# A minibinder against large ribosomal subunit protein mL53

The target is large ribosomal subunit protein mL53 from Aspidochirotida, possibly a single domain of it.

Target sequence: MAKRAFEQVSLQFVKQIRLQFCPWEKSAKETRSFFSIIATNKVRETNPNCKFKTEVKHDGSTPQVLIEFDDGKKLLFKSEHLMCKEMVQKFTAIQQQKVAGAVNGGP

Starting binder: DNLHLLKNFNLSFLGGNYEEKVKEKMEILKKFSLEELKKGLKDIKIIKKFAASEKNREIFEFFKQLLIHVIEEKIKKQ

Predicted structure:
């Protein structure tokens, strides 16, 4: 029933993605991996207009990824305990809901 | 030893004793497994492309070079 959920990550309806992390903190590992997956050339081709920004934090603060969608709604991953797989799954679920809403809203 | 190459970066963000700070960051990275370091290297190569500022890009490049150095040391000890 959920086999199609393993399809590639899509950035359709995503306006901007911003990563903030401290490079020296072990806690940033999974967040860096998540960002790298969604910022690959293949994934970026799904929406060339999506803007990406990465920033360094020096104070050991919790790593975070802020995702802003075209409708102005935001998704924030801010936890040193989230696994990369969990972030991909949550992002994909929300992104797919927006795809489904667009399809169901038209003819 | 490739530490002298790292001194070409503007590391003012570290403050204080430059050489001591570089060694501190190396010791942190040495606690990671070889697999974790290699994955971090792949990730940072992508991350630095989208640096929000020149200063952020320099820090990511420094982090990349430090990862390479520690990876090379771990491989040589095998």
């Amino acid at each position: 029933m959920a086999k199609r959920a393993f399809e590639q990550v899509s950035l359709q309806f995503v306006k901007q993605i911003r990563l903030q992390f401290c490079p020296w903190e072990k806690s940033a590992k999974e967040t860096r991996s998540f960002f790298s997956i969604i910022a690959t050339n293949k994934v970026r081709e799904t929406n060339p207009n999506c803007k990406f920004k990465t920033e360094v934090k020096h104070d050991g603060s919790t790593p975070q990824v802020l995702i802003e969608f075209d409708d102005g709604k935001k998704l924030l991953f801010k936890s040193e305990h989230l696994m990369c797989k969990e972030m991909v799954q949550k992002f994909t679920a929300i992104q797919q809901q927006k795809v489904a809403g667009a399809v169901n809203g038209g003819p | 030893d490739n530490l002298h190459l790292l001194k070409n970066f503007n590391l003012s963000f570290l403050g204080g004793n430059y050489e001591e700070k570089v060694k501190e960051k190396m010791e942190i990275l040495k606690k990671f497994s070889l697999e974790e370091l290699k994955k971090g290297l792949k990730d940072i190569k992508i991350i630095k492309k989208f640096a929000a500022s020149e200063k952020n890009r320099e820090i990511f490049e420094f982090f990349k070079q430090l990862l390479i150095h520690v990876i090379e040391e771990k491989i040589k000890k095998q």

All structures and binding effects here are computed predictions, not measurements.

## Around the second helix

For the first variant, F13T/E36D, we'd expect stronger binding than the starting design's. Binder Phe13, in a loop, rests against target Trp24 and His58, and threonine gives up those contacts. On helix 2, the shorter Asp36 keeps the salt bridge to target Lys29. The contacts don't explain the gain, and neither mutation can be credited alone. Both carry forward into the current lead.

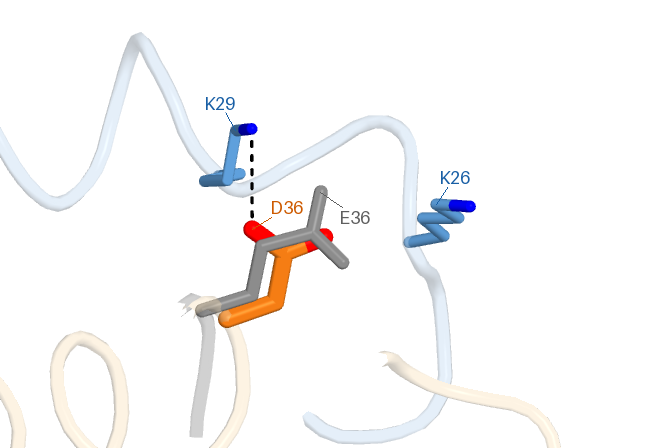
E36D beside target Lys26 and Lys29, with the old side chain gray, the new one orange and target residues blue. Only one of the repeated predictions is pictured each time, with dashes for its possible hydrogen bonds; the text follows the consensus of the predictions, so the two can differ.

With F50E/F60W, predicted target engagement falls far below the current lead's. Binder Phe50, on helix 2, lies against target Phe35, Arg44 and Phe52. Glutamate pairs with that arginine but puts a charge beside two aromatic rings, which may be costly. On helix 3, Trp60 adds a hydrogen bond to target Thr54. Either mutation could be responsible, and neither is kept.

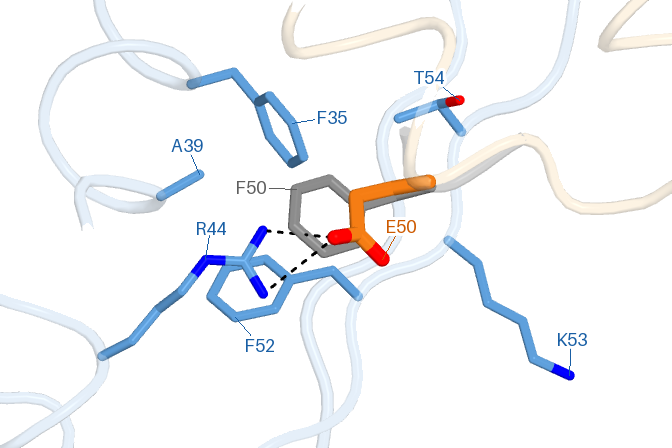
F50E among target Phe35, Arg44, Phe52 and Thr54.

Honestly, the K49E variant looks like a wash in the prediction. Binder Lys49, on helix 2, sits near the like charge of target Arg44. Glutamate removes that repulsion but finds no lasting partner, suggesting that the charge here matters little. Lysine stays.

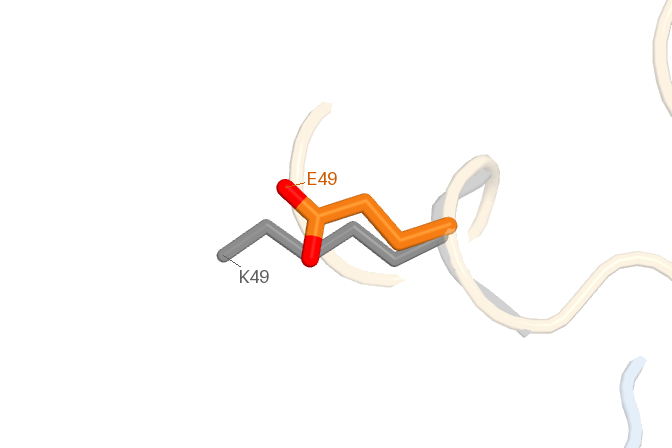
K49E, with no target residue near enough to draw.

Compared with the current lead, F50Y/A51K shows a large loss of predicted affinity. The binder can no longer be placed reliably, so there are no new contacts to interpret. In the lead, Phe50 and the adjacent loop residue Ala51 both use their backbones to hydrogen-bond to target Thr54, an arrangement that larger side chains may disturb.

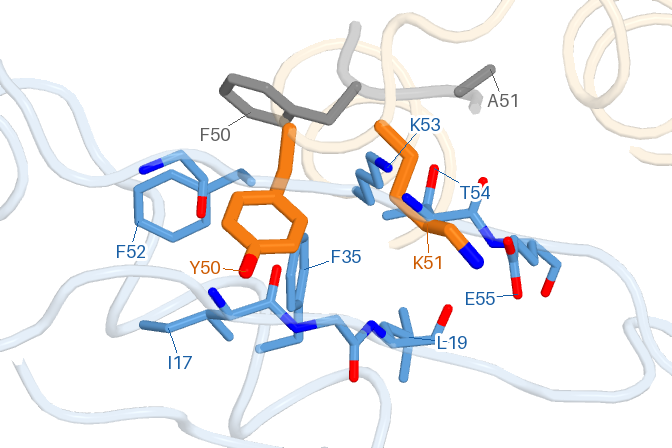
F50Y/A51K laid onto the earlier design's pose, near target Phe35, Phe52 and Thr54.

Adding F60W alone to the current lead is expected to make binding much weaker. Like phenylalanine, the tryptophan touches target Phe21, Pro23, Thr54, Glu55 and Val56, and it again adds a hydrogen bond to the threonine. Elsewhere, binder Lys25 loses its salt bridge to target Asp59. Perhaps the larger ring changes how the binder sits. This mutation could account for the F50E/F60W result by itself.

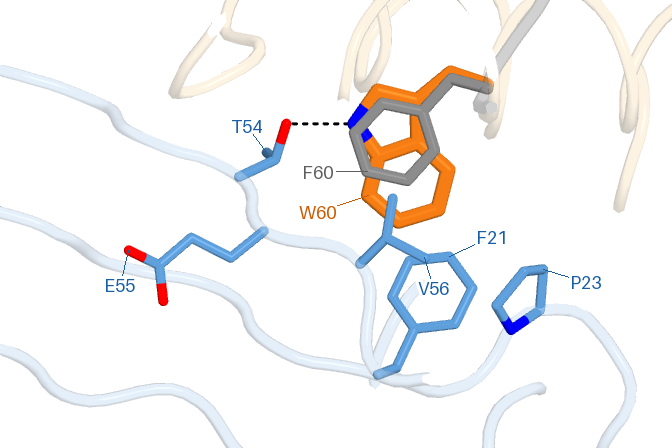
F60W against target Phe21, Pro23, Thr54, Glu55 and Val56.

## The target's Trp24 loop and neighboring helix

The computed effect of F32L on binding is unfavorable. Binder Phe32, in the loop before helix 2, leans on target Lys26, whereas leucine makes no persistent contact. Binder Asp36 and Asp43 also lose some packing against the target, so the ring may help seat this end of the interface.

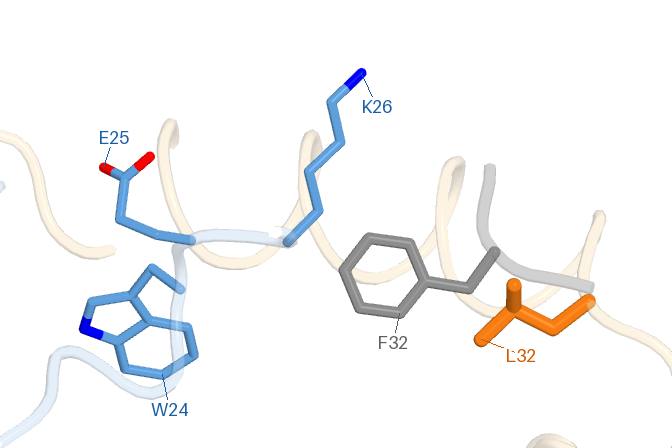
F32L near target Trp24, Glu25 and Lys26.

For D43S/F62A, we'd expect much weaker binding than the current lead's. Binder Asp43, on helix 2, hydrogen-bonds to target Ser33 and Ser36 and lies against Arg32; serine retains only the arginine contact. On helix 3, Ala62 loses the contact that phenylalanine makes with target Trp24. Polar and aromatic interactions go together here, so their costs can't be separated.

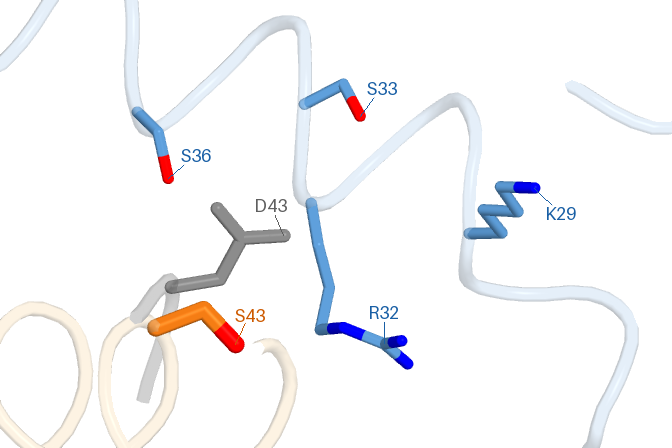
D43S facing target Lys29, Arg32, Ser33 and Ser36.

## From the target's helix to its strands

With D43N/F50Y, modelled engagement is sharply reduced, and no dependable binding geometry emerges. Asparagine removes a charge near target Arg32, while tyrosine adds a hydroxyl to the ring that normally meets target Phe35 and Phe52. Either change could be disruptive.

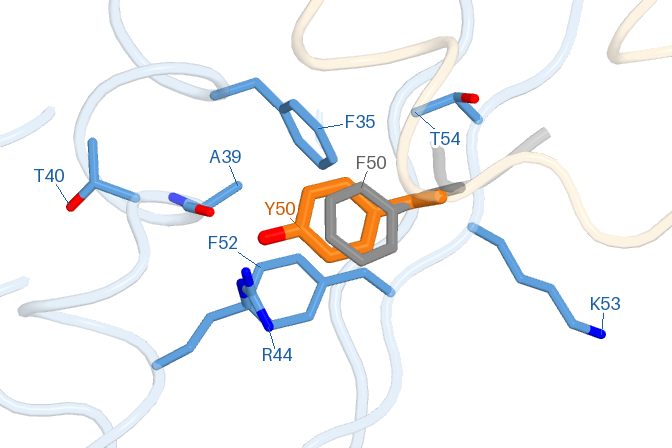
F50Y laid onto the earlier design's pose, near target Phe35, Thr40, Arg44 and Phe52.

The I44L/F50Y variant looks like a big step backward in predicted binding. Binder Ile44, on helix 2, only grazes target Phe21, and leucine loses even that. Tyr50 keeps its aromatic neighbors but trades packing against target Arg44 for a hydrogen bond, while binder Asp43 loses its bond to target Ser33. All three Tyr50 variants fare badly, which casts suspicion on the hydroxyl, although each carries a second mutation.

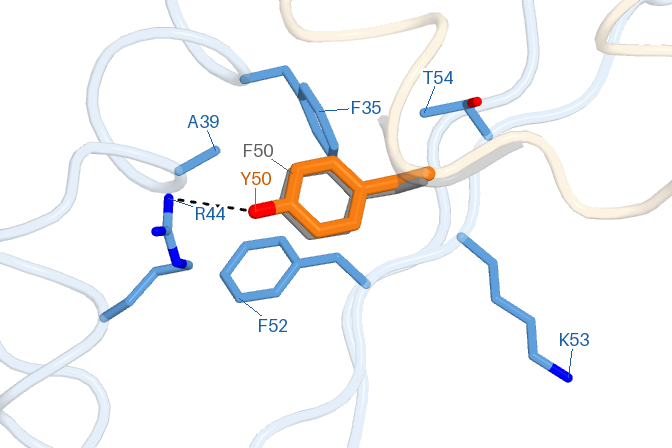
F50Y beside target Phe35, Arg44, Phe52 and Thr54.

Against the current lead, K25I/A52E shows a steep drop in computed affinity. On helix 1, Ile25 still touches target Trp24 but cannot replace lysine's salt bridge to target Asp59. In the loop after helix 2, Glu52 keeps its backbone bond to target Thr54 and pairs with target Arg18. However, it also brings a negative charge close to target Glu55, where alanine simply packs. The new pair apparently doesn't offset these changes.

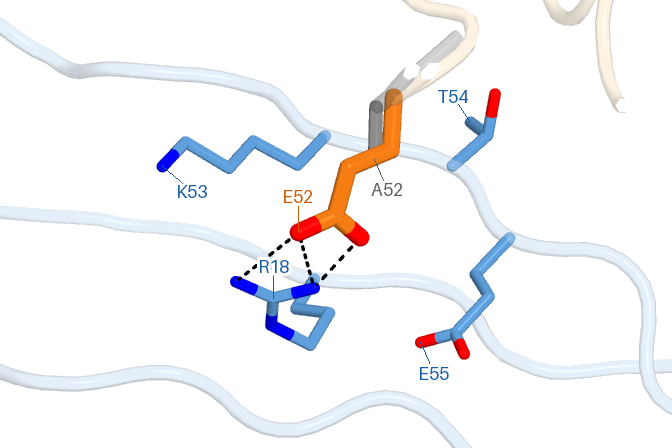
A52E near target Arg18, Lys53, Thr54 and Glu55.

## The face opposite target Ser33 and Ser36

Introducing D43G is predicted to make binding much weaker. Glycine loses the hydrogen bonds to both target serines and merely brushes Ser36. This single mutation points to binder Asp43 as an anchor, though glycine may also destabilize helix 2.

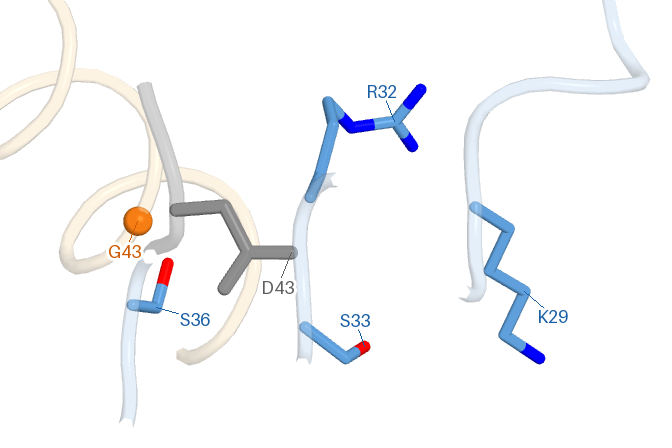
D43G opposite target Lys29, Arg32, Ser33 and Ser36.

The modelled effect of I28Y/D43N is strongly unfavorable. On helix 1, Tyr28 makes fuller contact with target Trp24 than isoleucine does, and binder Asn43 still bonds to both target serines. It no longer rests against target Arg32, however, and binder Lys25 loses its salt bridge. The charge at position 43 may matter beyond hydrogen bonding, but the bulky tyrosine could also be responsible.

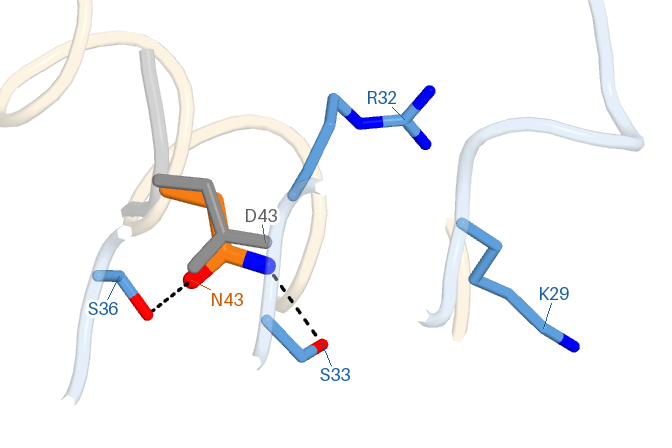
D43N beside target Lys29, Arg32, Ser33 and Ser36.

For I46S, we'd expect far weaker binding than the current lead's. Binder Ile46, one helical turn beyond Asp43, covers target Ser36 and Ala39, and serine holds on to neither. Those small target residues probably need a substantial nonpolar side chain to fill the space above them.

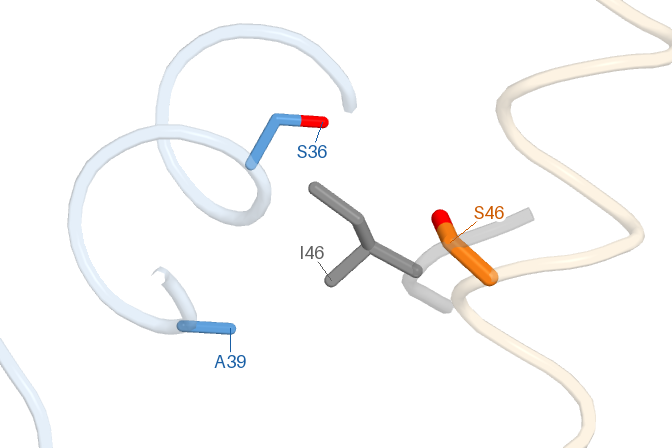
I46S across from target Ser36 and Ala39.

## Across the helices and connecting loops

With K25E, predicted engagement is greatly reduced. Glutamate still lies against target Trp24, but it cannot pair with target Asp59 as lysine does, and binder Lys39, Ile46 and Phe60 each lose a contact. Together with K25I/A52E, this suggests that position 25 needs its positive charge as well as its packing.

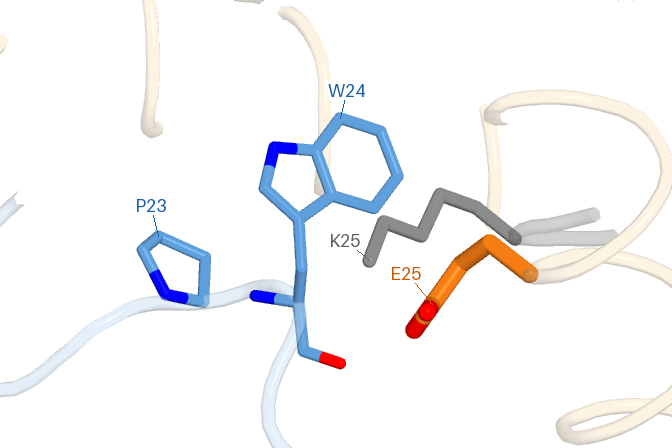
K25E near target Pro23 and Trp24, with the old binder laid onto the new pose.

The D43E/F60L variant looks like a step backward in the prediction. Binder Glu43 forms a salt bridge with target Arg32 and keeps the hydrogen bond to Ser33, but loses the one to Ser36. Binder Leu60 reaches only target Phe21 and Val56, giving up Pro23, Thr54 and Glu55. The setback is smaller than in the other position 43 variants, consistent with a benefit from keeping the acid, though the leucine clouds that comparison.

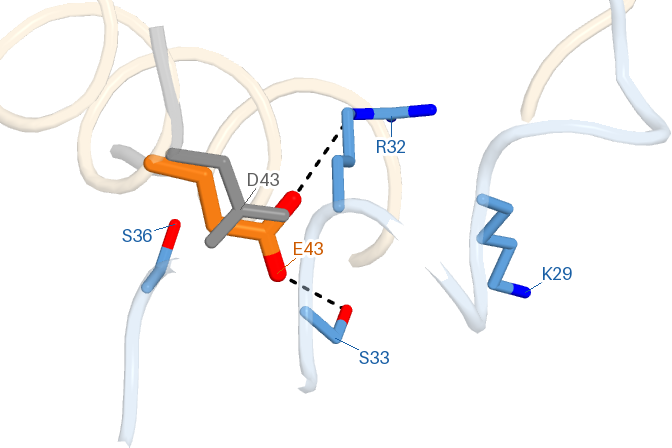
D43E facing target Lys29, Arg32, Ser33 and Ser36.

Compared with the current lead, A51Q shows a large loss of predicted affinity. The backbone of binder Ala51 bonds to target Thr54, whereas with glutamine the binder's whole placement becomes uncertain. Since the variant containing A51K behaves similarly, a long side chain may be hard to fit where this loop meets the target strand.

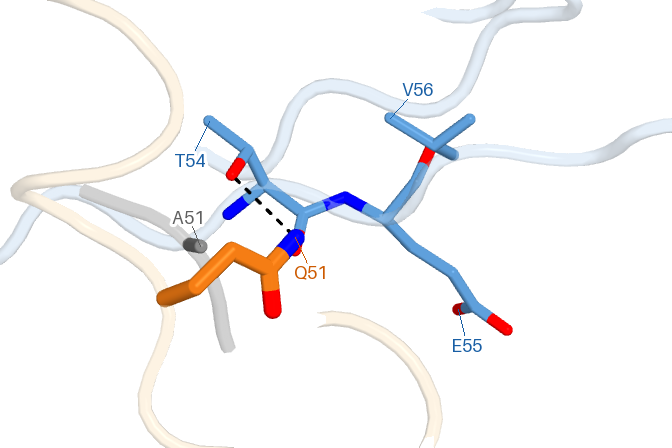
A51Q alongside target Thr54, Glu55 and Val56.

Adding F32W is expected to make binding tighter. The indole keeps phenylalanine's contact with target Lys26 and also reaches target Trp24. Binder Ile28 and Leu29 settle against that same target tryptophan, although binder Lys39 loses its hydrogen bond to target Ser33. With leucine worse and tryptophan better, a broad aromatic surface seems to suit this loop. The mutation is kept.

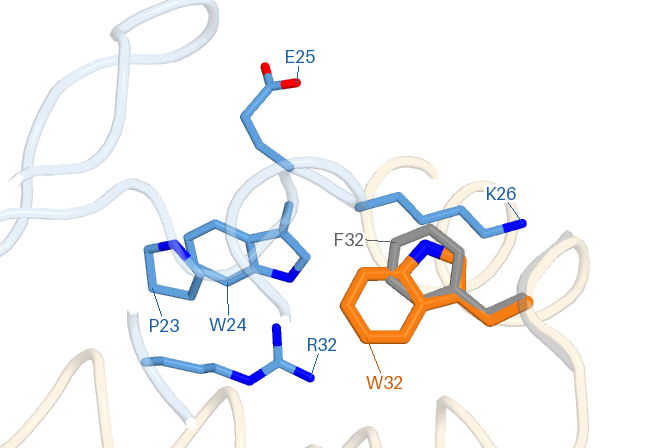
F32W with target Pro23, Trp24, Glu25, Lys26 and Arg32.

## The whole interface

The best design by predicted binding is F13T/E36D/F32W, and its interface is modelled with confidence.

Final binder: DNLHLLKNFNLSTLGGNYEEKVKEKMEILKKWSLEDLKKGLKDIKIIKKFAASEKNREIFEFFKQLLIHVIEEKIKKQ

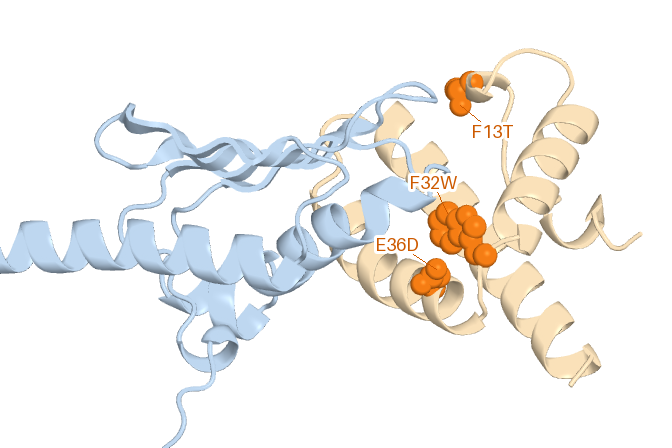
The final complex, with the target pale blue, the binder pale orange and the side chains changed by F13T/E36D/F32W as orange spheres.

The predictions favor a binder that surrounds target Trp24, using a large aromatic at position 32 with support from Ile28, Leu29, Ile59, Phe62 and Phe63. They also favor matched charges: binder Lys25 opposite target Asp59, an acid at 36 opposite target Lys29, and binder Asp43 engaging target Arg32, Ser33 and Ser36.

Nonpolar packing comes from binder Ile46, Ile47, Phe50 and Phe60, although Ile47 is never varied and Phe50 never alone. Small residues appear to suit binder positions 51 and 52, where the backbone bonds to target Thr54.

The predictions argue against shrinking binder positions 32 or 46, removing the charge at 25 or 43, lengthening 51, or enlarging 60 to tryptophan, and more tentatively against polar groups at 50. On this surface, a new hydrogen bond or salt bridge repeatedly fails to improve predicted binding when existing contacts are disturbed.